# Reading the interface between a nanobody and AlkB

Target, the alpha-ketoglutarate-dependent dioxygenase AlkB from Mycobacteriales (possibly a single domain of it): MKPSSSSSAGVPGLEVALDVISPELSARVRAHLMNEDRHHVSEIITDSERHLAPRLTSSYSDAPLSLDGMQRSLPWTDSLAQVRDVVARRFDAHFNYALANLYRDRADHTGWHCDKASLHEPGSKIAIVSFGATRSLEVRPLAGGVTSRFELIDSSVALMDLNMQQTHEHRIPPERRETNSRLSITLREIIILPKYLNHSDQPSS

Starting binder, a nanobody (VHH): EVQLVESGGGLVQAGGSLRLSCVASGITIRRKYMAWYRQPPGNERDWVATIYRSLTDYADSVKGRFTVSRDNAKNTLYLQMNSLEPEDTATYYCWDYPHKIWGQGTLVTVSS

Predicted structure:
Amino acid sequence: MKPSSSSSAGVPGLEVALDVISPELSARVRAHLMNEDRHHVSEIITDSERHLAPRLTSSYSDAPLSLDGMQRSLPWTDSLAQVRDVVARRFDAHFNYALANLYRDRADHTGWHCDKASLHEPGSKIAIVSFGATRSLEVRPLAGGVTSRFELIDSSVALMDLNMQQTHEHRIPPERRETNSRLSITLREIIILPKYLNHSDQPSS
Amino acid sequence: EVQLVESGGGLVQAGGSLRLSCVASGITIRRKYMAWYRQPPGNERDWVATIYRSLTDYADSVKGRFTVSRDNAKNTLYLQMNSLEPEDTATYYCWDYPHKIWGQGTLVTVSS
Repeated sequence: MKPSSSSSAGVPGLEVALDVISPELSARVRAHLMNEDRHHVSEIITDSERHLAPRLTSSYSDAPLSLDGMQRSLPWTDSLAQVRDVVARRFDAHFNYALANLYRDRADHTGWHCDKASLHEPGSKIAIVSFGATRSLEVRPLAGGVTSRFELIDSSVALMDLNMQQTHEHRIPPERRETNSRLSITLREIIILPKYLNHSDQPSS
Repeated sequence: EVQLVESGGGLVQAGGSLRLSCVASGITIRRKYMAWYRQPPGNERDWVATIYRSLTDYADSVKGRFTVSRDNAKNTLYLQMNSLEPEDTATYYCWDYPHKIWGQGTLVTVSS
């Protein structure tokens, strides 16, 4: 497979690459994971109040995890394992966790935030893999300055390092026009401690 | 087809030792989350021990007595059980998290 082209994004620690995922793999991922039934409504805390997150999520990992005990991770599906491996090879990285975000329509979004660097293995990368409808990634310096905007098209990867999470915040804003669903798979290498393992998560015999 | 086959169970007196094996076929267990569970007669399956890469973890009831390990070349998971007690009597199962597959189990009976 030919490596896709990539270019400097003009934001330190951010790289955007197109056509990283083959059309065939993208189709398999979309066929399986664009279904709303595969994901759950999550809660977020803002100003000490709990709110429903404006998107659906599911998580996948190498080990049965239960962070805070609310949503447990699932094993990798065959198609997600292939995505993980393709992205890992392309960027010489390693991933043990994925968060799927399903943006159902133009109103679903993710607000300005930084990912928590302390949860990640030092020196690791965060890869946002996009499927379906195009959405914008907006990135701005915490110290102030110009907001940069990147289109996250199907089969593209936005690769971020951990230093970026300490200097810039990012978001996926609502769209002004009607749009079809977008799925993102955010790949991470997180620190897995025994206390995060949910040993009771097994199928019945 | 993915299969897990446990062996090494049997009858042992309290204070004794056994080593259980779980041979995997159709999958590679290297670096993956694998676990041992046990089902005492008439009871539910309980978690015993876990290995993920080099990380191991144990149920409080077996900590210090049981050791989980694996041999990647033989694609085999082990459970070394020392200082066995009658309460350790159970059918022991290995479990493969990536495929959510159980083995058939191996019976351990600890007599007083």

The site consisted mostly of target loops. One side ran through D62, A63 and P64 and included L74 and P75. The other lay near the end of the target chain, around I192, P194, L197 and H199. At the start, the binder's CDR3 lay against the first side, much of CDR2 faced the second, and Y33 of CDR1 spanned the two. Binder framework residues Y37 and W47 also met target H199.

Numbering is sequential along each chain and follows no antibody scheme. All structures and binding effects here were computed rather than measured, and they may be mistaken. Each design was made from, and compared with, the best one so far, called the template.

## CDR2 and CDR3 on the two sides of the site

The first design combined T50L in CDR2 with P98Y in CDR3, and predicted affinity rose. Binder T50 had hydrogen-bonded to target H199, whereas the nonpolar L50 rested against target L197. Binder P98 had only grazed target P75, while Y98 lay against target D62 and hydrogen-bonded to its backbone.

Elsewhere, binder R53 gained a salt bridge to target E189, binder Y97 gained a hydrogen bond to the backbone of target S61, and binder Y33 lost its contacts with target L197 and H199. Either substitution could have supplied the benefit, and both entered the template.

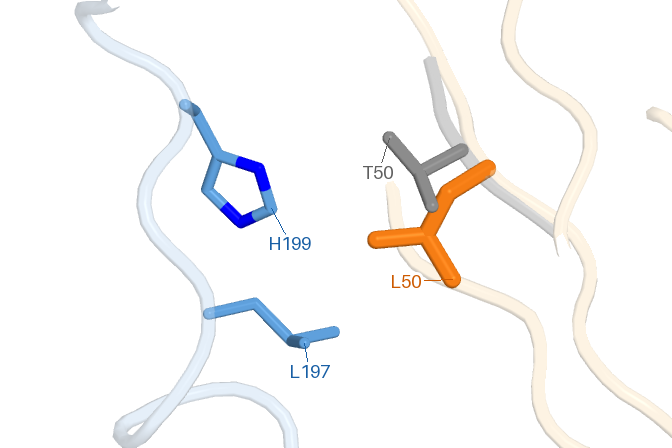
T50L beside target L197 and H199, with the old side chain in gray, the new one in orange and target residues in blue. Dashes in these pictures mark polar contacts in a single prediction; the text follows the consensus of the predictions, so the two can differ.

Y98P, which restored the proline while keeping L50, ranked lower. Position 98 gave up its packing and backbone hydrogen bond at target D62 for a faint touch on P75. The salt bridge from binder R53 to target E189 also went, although binder Y33 regained target L197. Tyrosine therefore helped in this background, probably through its hold on D62, and it stayed.

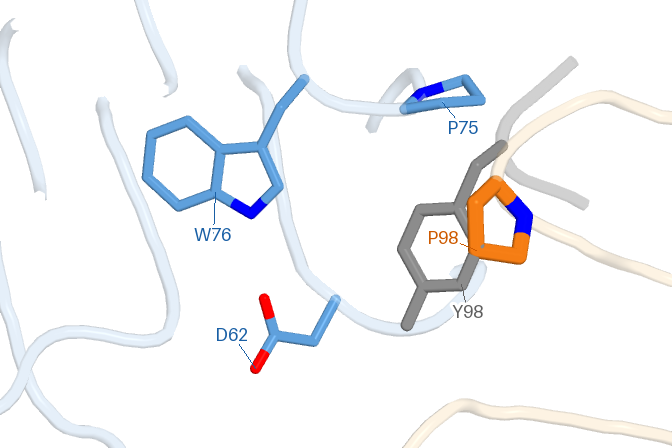
Y98P with target D62, P75 and W76.

With K100Q in CDR3, predicted affinity rose. Lysine and glutamine both lay against target P75, so the local change was mainly the removal of a positive charge. Nearby, binder Y97 gained hydrogen bonds to the side chain and backbone of target S73, and binder Y33 returned to target L197.

Those gains may have outweighed the losses: binder R53 parted from target E189, binder W95 left target P203, and binder Y98 no longer bonded to the backbone of target D62. Q100 was carried forward.

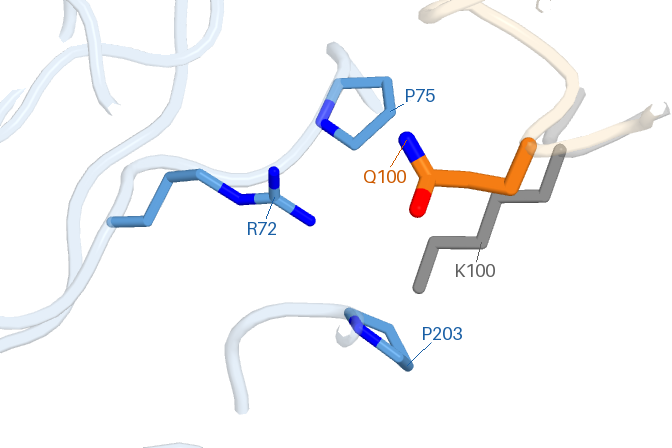
K100Q with target R72, P75 and P203.

The CDR2 pair Y52F and L55V ranked lower and was dropped. Lacking the tyrosine hydroxyl, F52 lost the hydrogen bond to target D62, though it still touched D62 and I192 and added A63 and L197. The shorter V55 met target L197 instead of P194. Binder D57 also left P194, and binder Y97 lost its bond to the side chain of target S73. The added nonpolar contact apparently did not repay these losses, but the cost could not be divided between the substitutions.

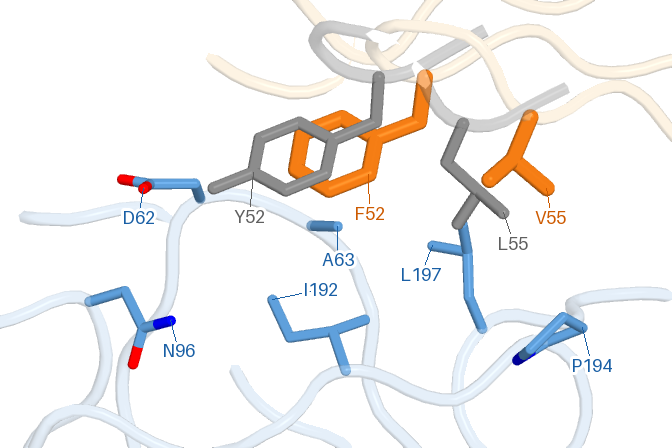
Y52F and L55V among target D62, A63, I192, P194 and L197.

## CDR1 and the CDR3 loop around target P64 and P75

When Y33L in CDR1 was paired with Y98V in CDR3, predicted affinity fell sharply. In the template, binder Y33 lay across target A63, P64 and L197, and binder Y98 now leaned on target W76. The variant could not be placed reliably on the target, so its contacts were unknown. Replacing broad rings with smaller aliphatic groups plausibly removed needed packing surface.

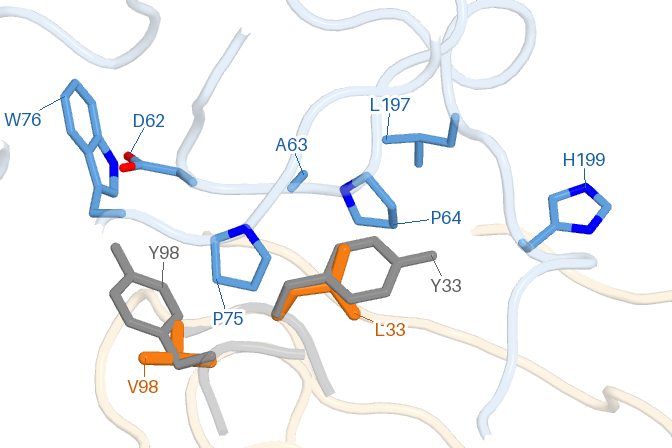
Y33L and Y98V with target A63, P64, W76 and L197.

Y33I with Y98V also ranked far lower. Isoleucine branches closer to the backbone than leucine, but this change of shape brought no dependable binding geometry to replace the tyrosines' contacts with target A63, P64, L197 and W76. Because both designs included Y98V, neither isolated position 33. The template was unchanged.

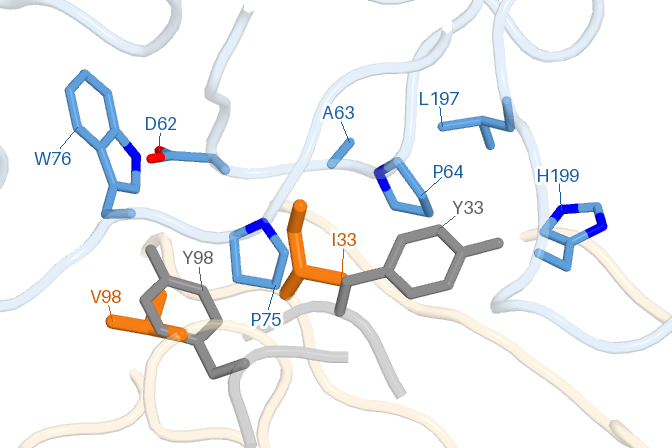
Y33I and Y98V with target A63, P64, W76 and L197.

The next design joined Y98P to H99N in CDR3 and ranked higher. Binder position 98 exchanged its packing on target W76 for a glancing contact with P75, and neither histidine nor asparagine at 99 touched the target consistently. The contacts did not explain the gain.

Y98P alone had been harmful earlier, when the tyrosine still hydrogen-bonded to target D62. With that bond already gone, the ring may have been cheaper to lose, or N99 may have helped the loop's shape. Both substitutions joined the template.

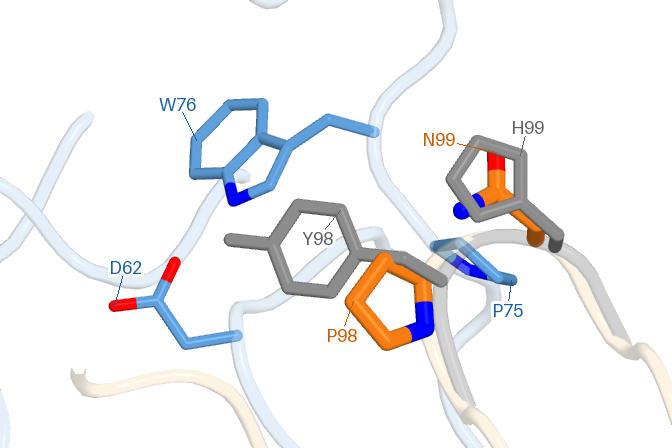
Y98P and H99N near target D62, P75 and W76.

W95L with Y97I, both in CDR3, sent predicted affinity far down. Binder W95 had rested on target P64. Binder Y97 had packed against target D62, A63, P64 and P75, while hydrogen-bonding to the backbones of S61, A63, S73 and L74 and to the S73 side chain. The variant had no trustworthy modelled complex and was set aside.

Loops often expose backbone polar groups, and prolines pack well against aromatic rings. Tyrosine can serve both, whereas an isoleucine side chain offers neither a ring nor a hydroxyl. That made Y97I a plausible cause, though W95L may have contributed.

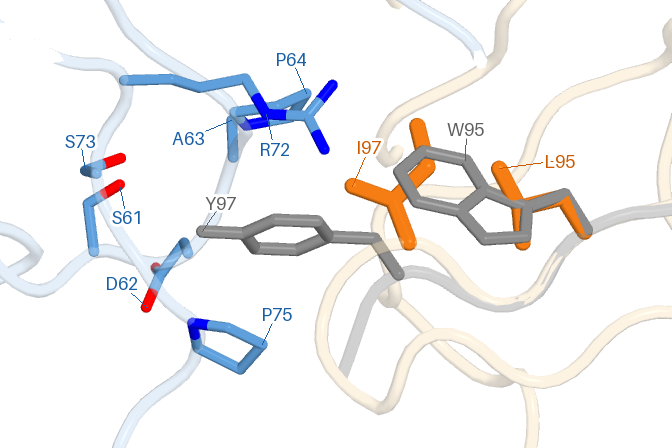
W95L and Y97I, laid onto the earlier design's pose, with target S61, D62, A63, P64, S73 and P75.

## The contacts at target D62, L197 and P75

A design carrying Y52R in CDR2 and Q100M in CDR3 ranked far below the template. Binder Y52 had hydrogen-bonded to target D62 and packed against D62 and I192, while binder Q100 had touched target P75. Arginine can in principle pair with an aspartate, but no convincing placement emerged. Its flexible, charged chain may have been a poor substitute for a ring beside I192, although the effect of M100 was not separated.

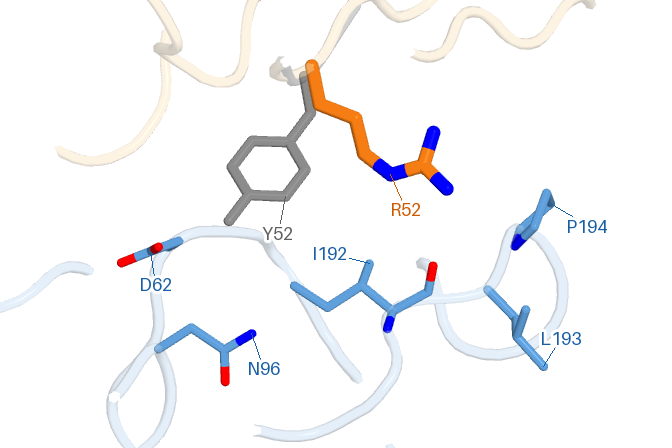
Y52R, laid onto the earlier design's pose, with target D62, N96, I192 and P194.

Predicted affinity also fell steeply for Y33W with Y52E. The original tyrosines had together covered target D62 through P64, I192 and L197, and the variant's position on the target was uncertain. Glutamate would bring a negative charge near target D62, and tryptophan might crowd the space between target P64 and L197. Either could have been responsible, and neither was kept.

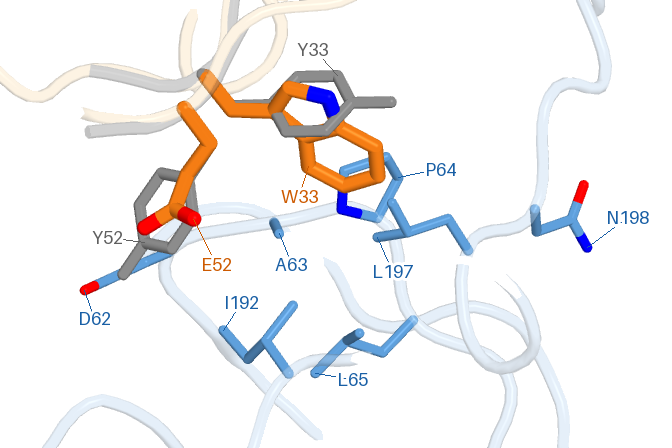
Y33W and Y52E, laid onto the earlier design's pose, with target D62, A63, P64, I192 and L197.

Y33N, made alone, ranked far lower. The ring that had bridged target A63, P64 and L197 became a small polar amide, and the binder no longer settled into a credible position. This design isolated position 33. Together with the leucine, isoleucine and tryptophan designs, it suggested that this nonpolar patch suited a ring of about tyrosine's size.

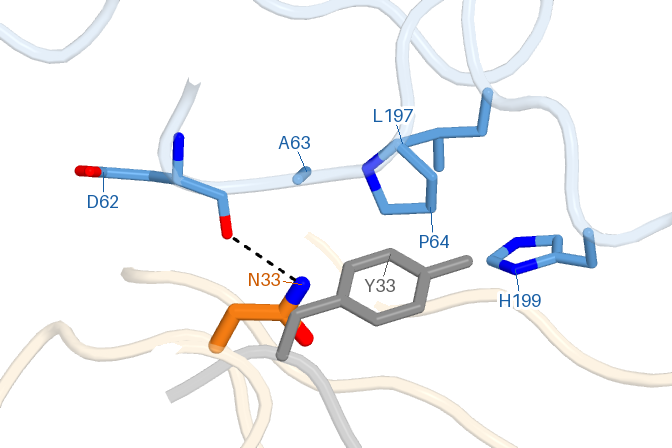
Y33N with target A63, P64, L197 and H199.

After Q100E in CDR3, predicted affinity fell. Glutamate has nearly the shape of glutamine and still lay against target P75, but a salt bridge between binder framework residue R45 and target D201 disappeared. Since glutamine had now outranked both lysine and glutamate, a neutral polar group seemed to suit this position, and Q100 remained.

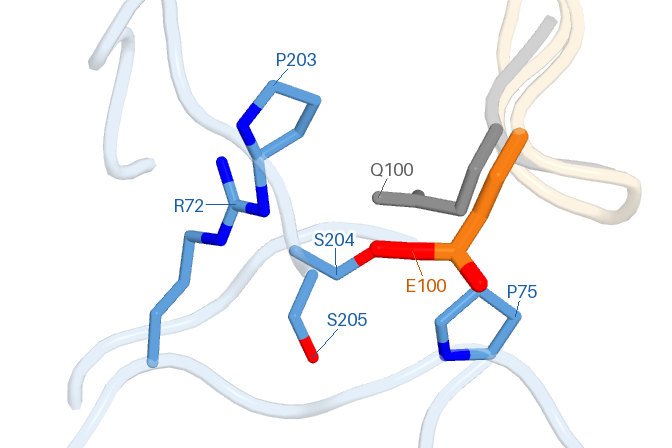
Q100E with target R72, P75, P203 and S204.

Combining Y33F in CDR1 with D57F in CDR2 gave a design that ranked lower. F33 preserved the packing on target A63, P64 and L197, consistent with the ring making those contacts. F57 touched target P194, as the aspartate had, and added L197. Binder L50 gained target H199, while binder L55 lost target P194. The bulky F57 may have displaced L55, but a cost from removing the hydroxyl at 33 could not be excluded. Neither substitution was retained.

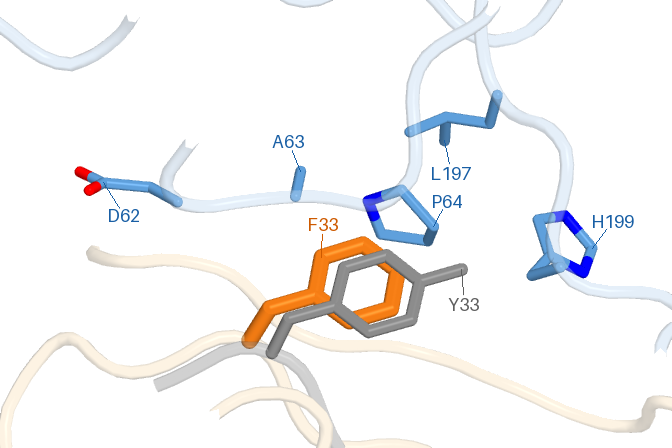
Y33F with target A63, P64, L197 and H199.

The CDR3 substitutions Y97W and P98S together lowered predicted affinity. W97 still packed broadly, against target A63, P64, S73, L74 and P75, but it made none of the tyrosine's hydrogen bonds. S98, like the proline, only brushed target P75, and binder W95 lost target P64. The likeliest reading was that aromatic bulk could not replace well-placed hydrogen bonds, although serine may also have loosened the loop. The template stood.

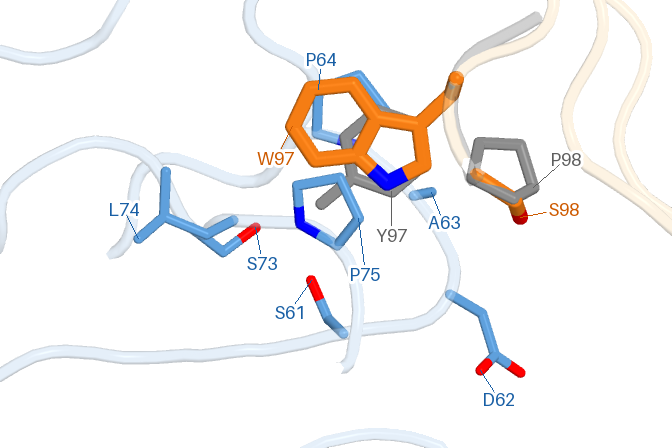
Y97W and P98S with target S61, A63, P64, S73, L74 and P75.

On its own, P98M ranked lower. Methionine reached target D62, P75 and W76, where proline had merely skimmed P75, but binder W95 again came away from target P64. Extra contact at 98 may have come at the expense of packing elsewhere in CDR3, and it lacked the hydrogen bond that Y98 had once supplied. P98 stayed.

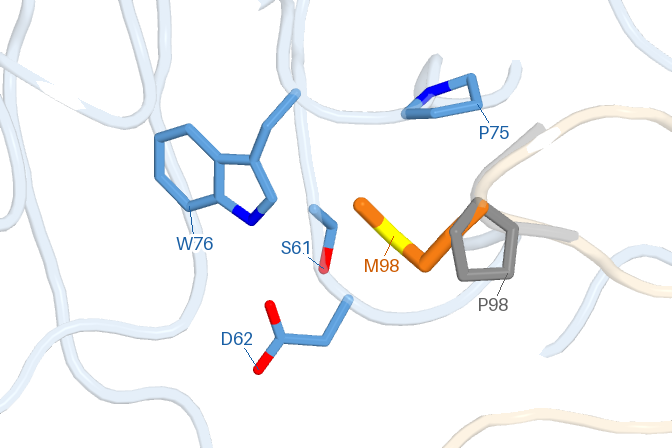
P98M with target S61, D62, P75 and W76.

## CDR2 near target P194 and H94, and the flanks of CDR3

Predicted affinity fell a long way with L55W in CDR2 and Q100Y in CDR3. Each original side chain had rested on a target proline, L55 on P194 and Q100 on P75. The variant gave no reliable arrangement of the two proteins and was discarded. Although rings often pack well on prolines, one or both of these positions may have lacked room for one.

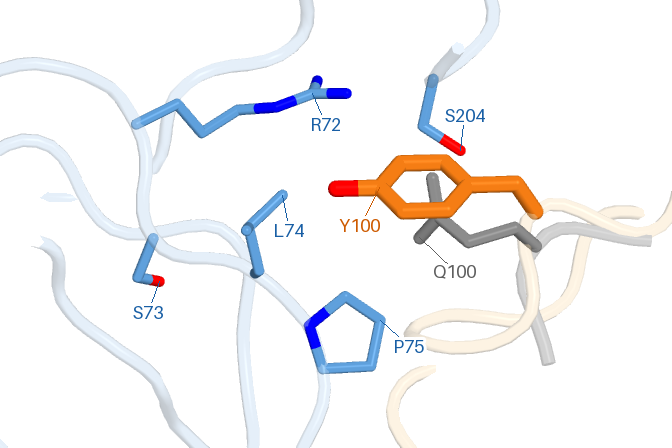
Q100Y, laid onto the earlier design's pose, with target R72, S73, L74 and P75.

L55D in CDR2 with W95R in CDR3 likewise ranked far lower. Binder L55 and W95 had provided nonpolar surfaces for target P194 and P64, and the variant's placement was too uncertain to read new contacts. Burying a charge against proline costs hydration without supplying a countercharge, which could have applied at either position. Both original residues were kept.

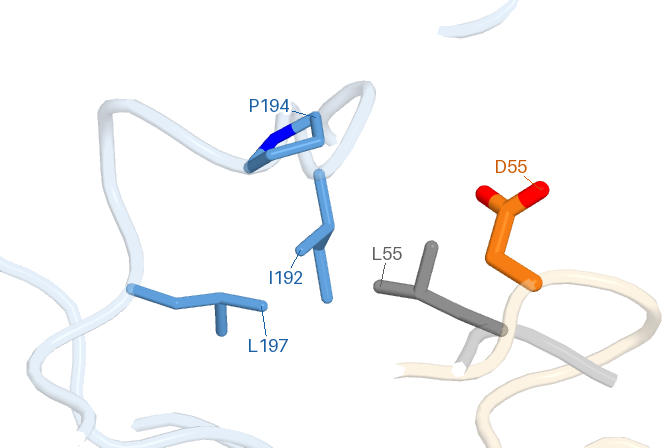
L55D with target I192, P194 and L197.

R53L in CDR2 left predicted affinity about where it was. Binder R53 had hydrogen-bonded to target H94, whereas leucine made no lasting contact with the target. That bond apparently contributed little, perhaps because water could satisfy the same groups. The template retained R53.

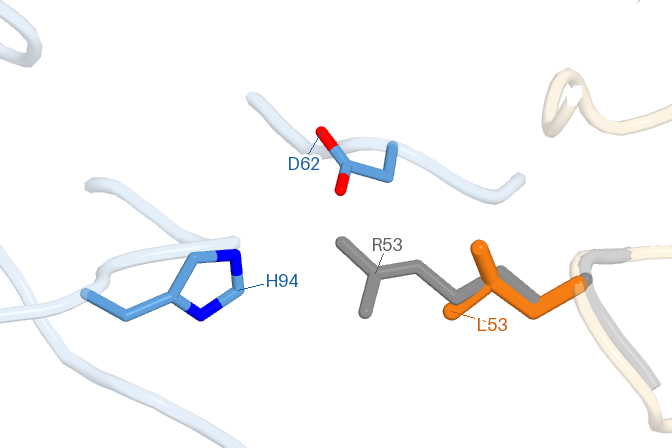
R53L with target D62 and H94.

## The interface as a whole

The best design was the template produced by Y98P and H99N, and it ranked far higher than the starting nanobody, with a confidently predicted interface. Because position 98 had returned to proline, its net substitutions were T50L, H99N and K100Q.

Final sequence: EVQLVESGGGLVQAGGSLRLSCVASGITIRRKYMAWYRQPPGNERDWVALIYRSLTDYADSVKGRFTVSRDNAKNTLYLQMNSLEPEDTATYYCWDYPNQIWGQGTLVTVSS

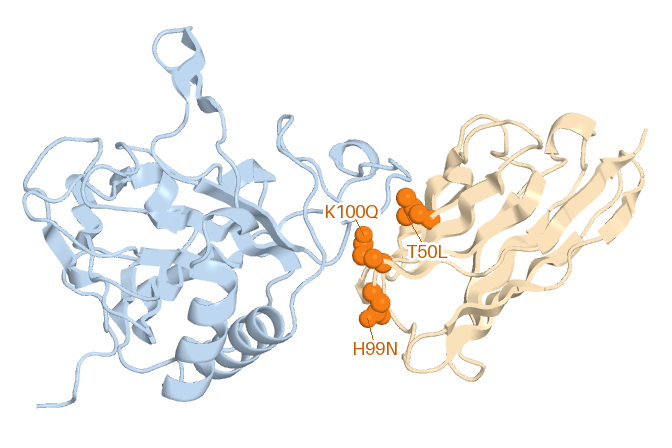
The whole final complex, with the target in pale blue, the binder in pale orange and the side chains that differ from the start as orange spheres.

The predictions favored a binder built around tyrosines at 33, 52 and 97. At 33, where the evidence was most direct, they favored a ring spanning target A63, P64 and L197. At 52 and 97, judged only from paired substitutions, they favored a ring with a hydroxyl, able to pack while bonding to target D62 or to the loops around target S61 and S73.

Around that core, the preferred binder had nonpolar side chains facing nonpolar target residues: L50 on L197, L55 on P194 and W95 on P64. Neutral Q100 lay on target P75, and the framework reached target H199 and D201. Proline at 98 did well alongside N99, though the preference there depended on the surrounding sequence, and position 53 tolerated losing its hydrogen bond.

The predictions argued against shrinking the central aromatics, placing charges at binder positions 52, 55, 95 or 100, and adding large rings at 55 and 100 together, with the caution that most of these changes were tested in pairs. They also gave no reward for extra packing when it came with the loss of an existing hydrogen bond or a neighbor's contact with a target proline.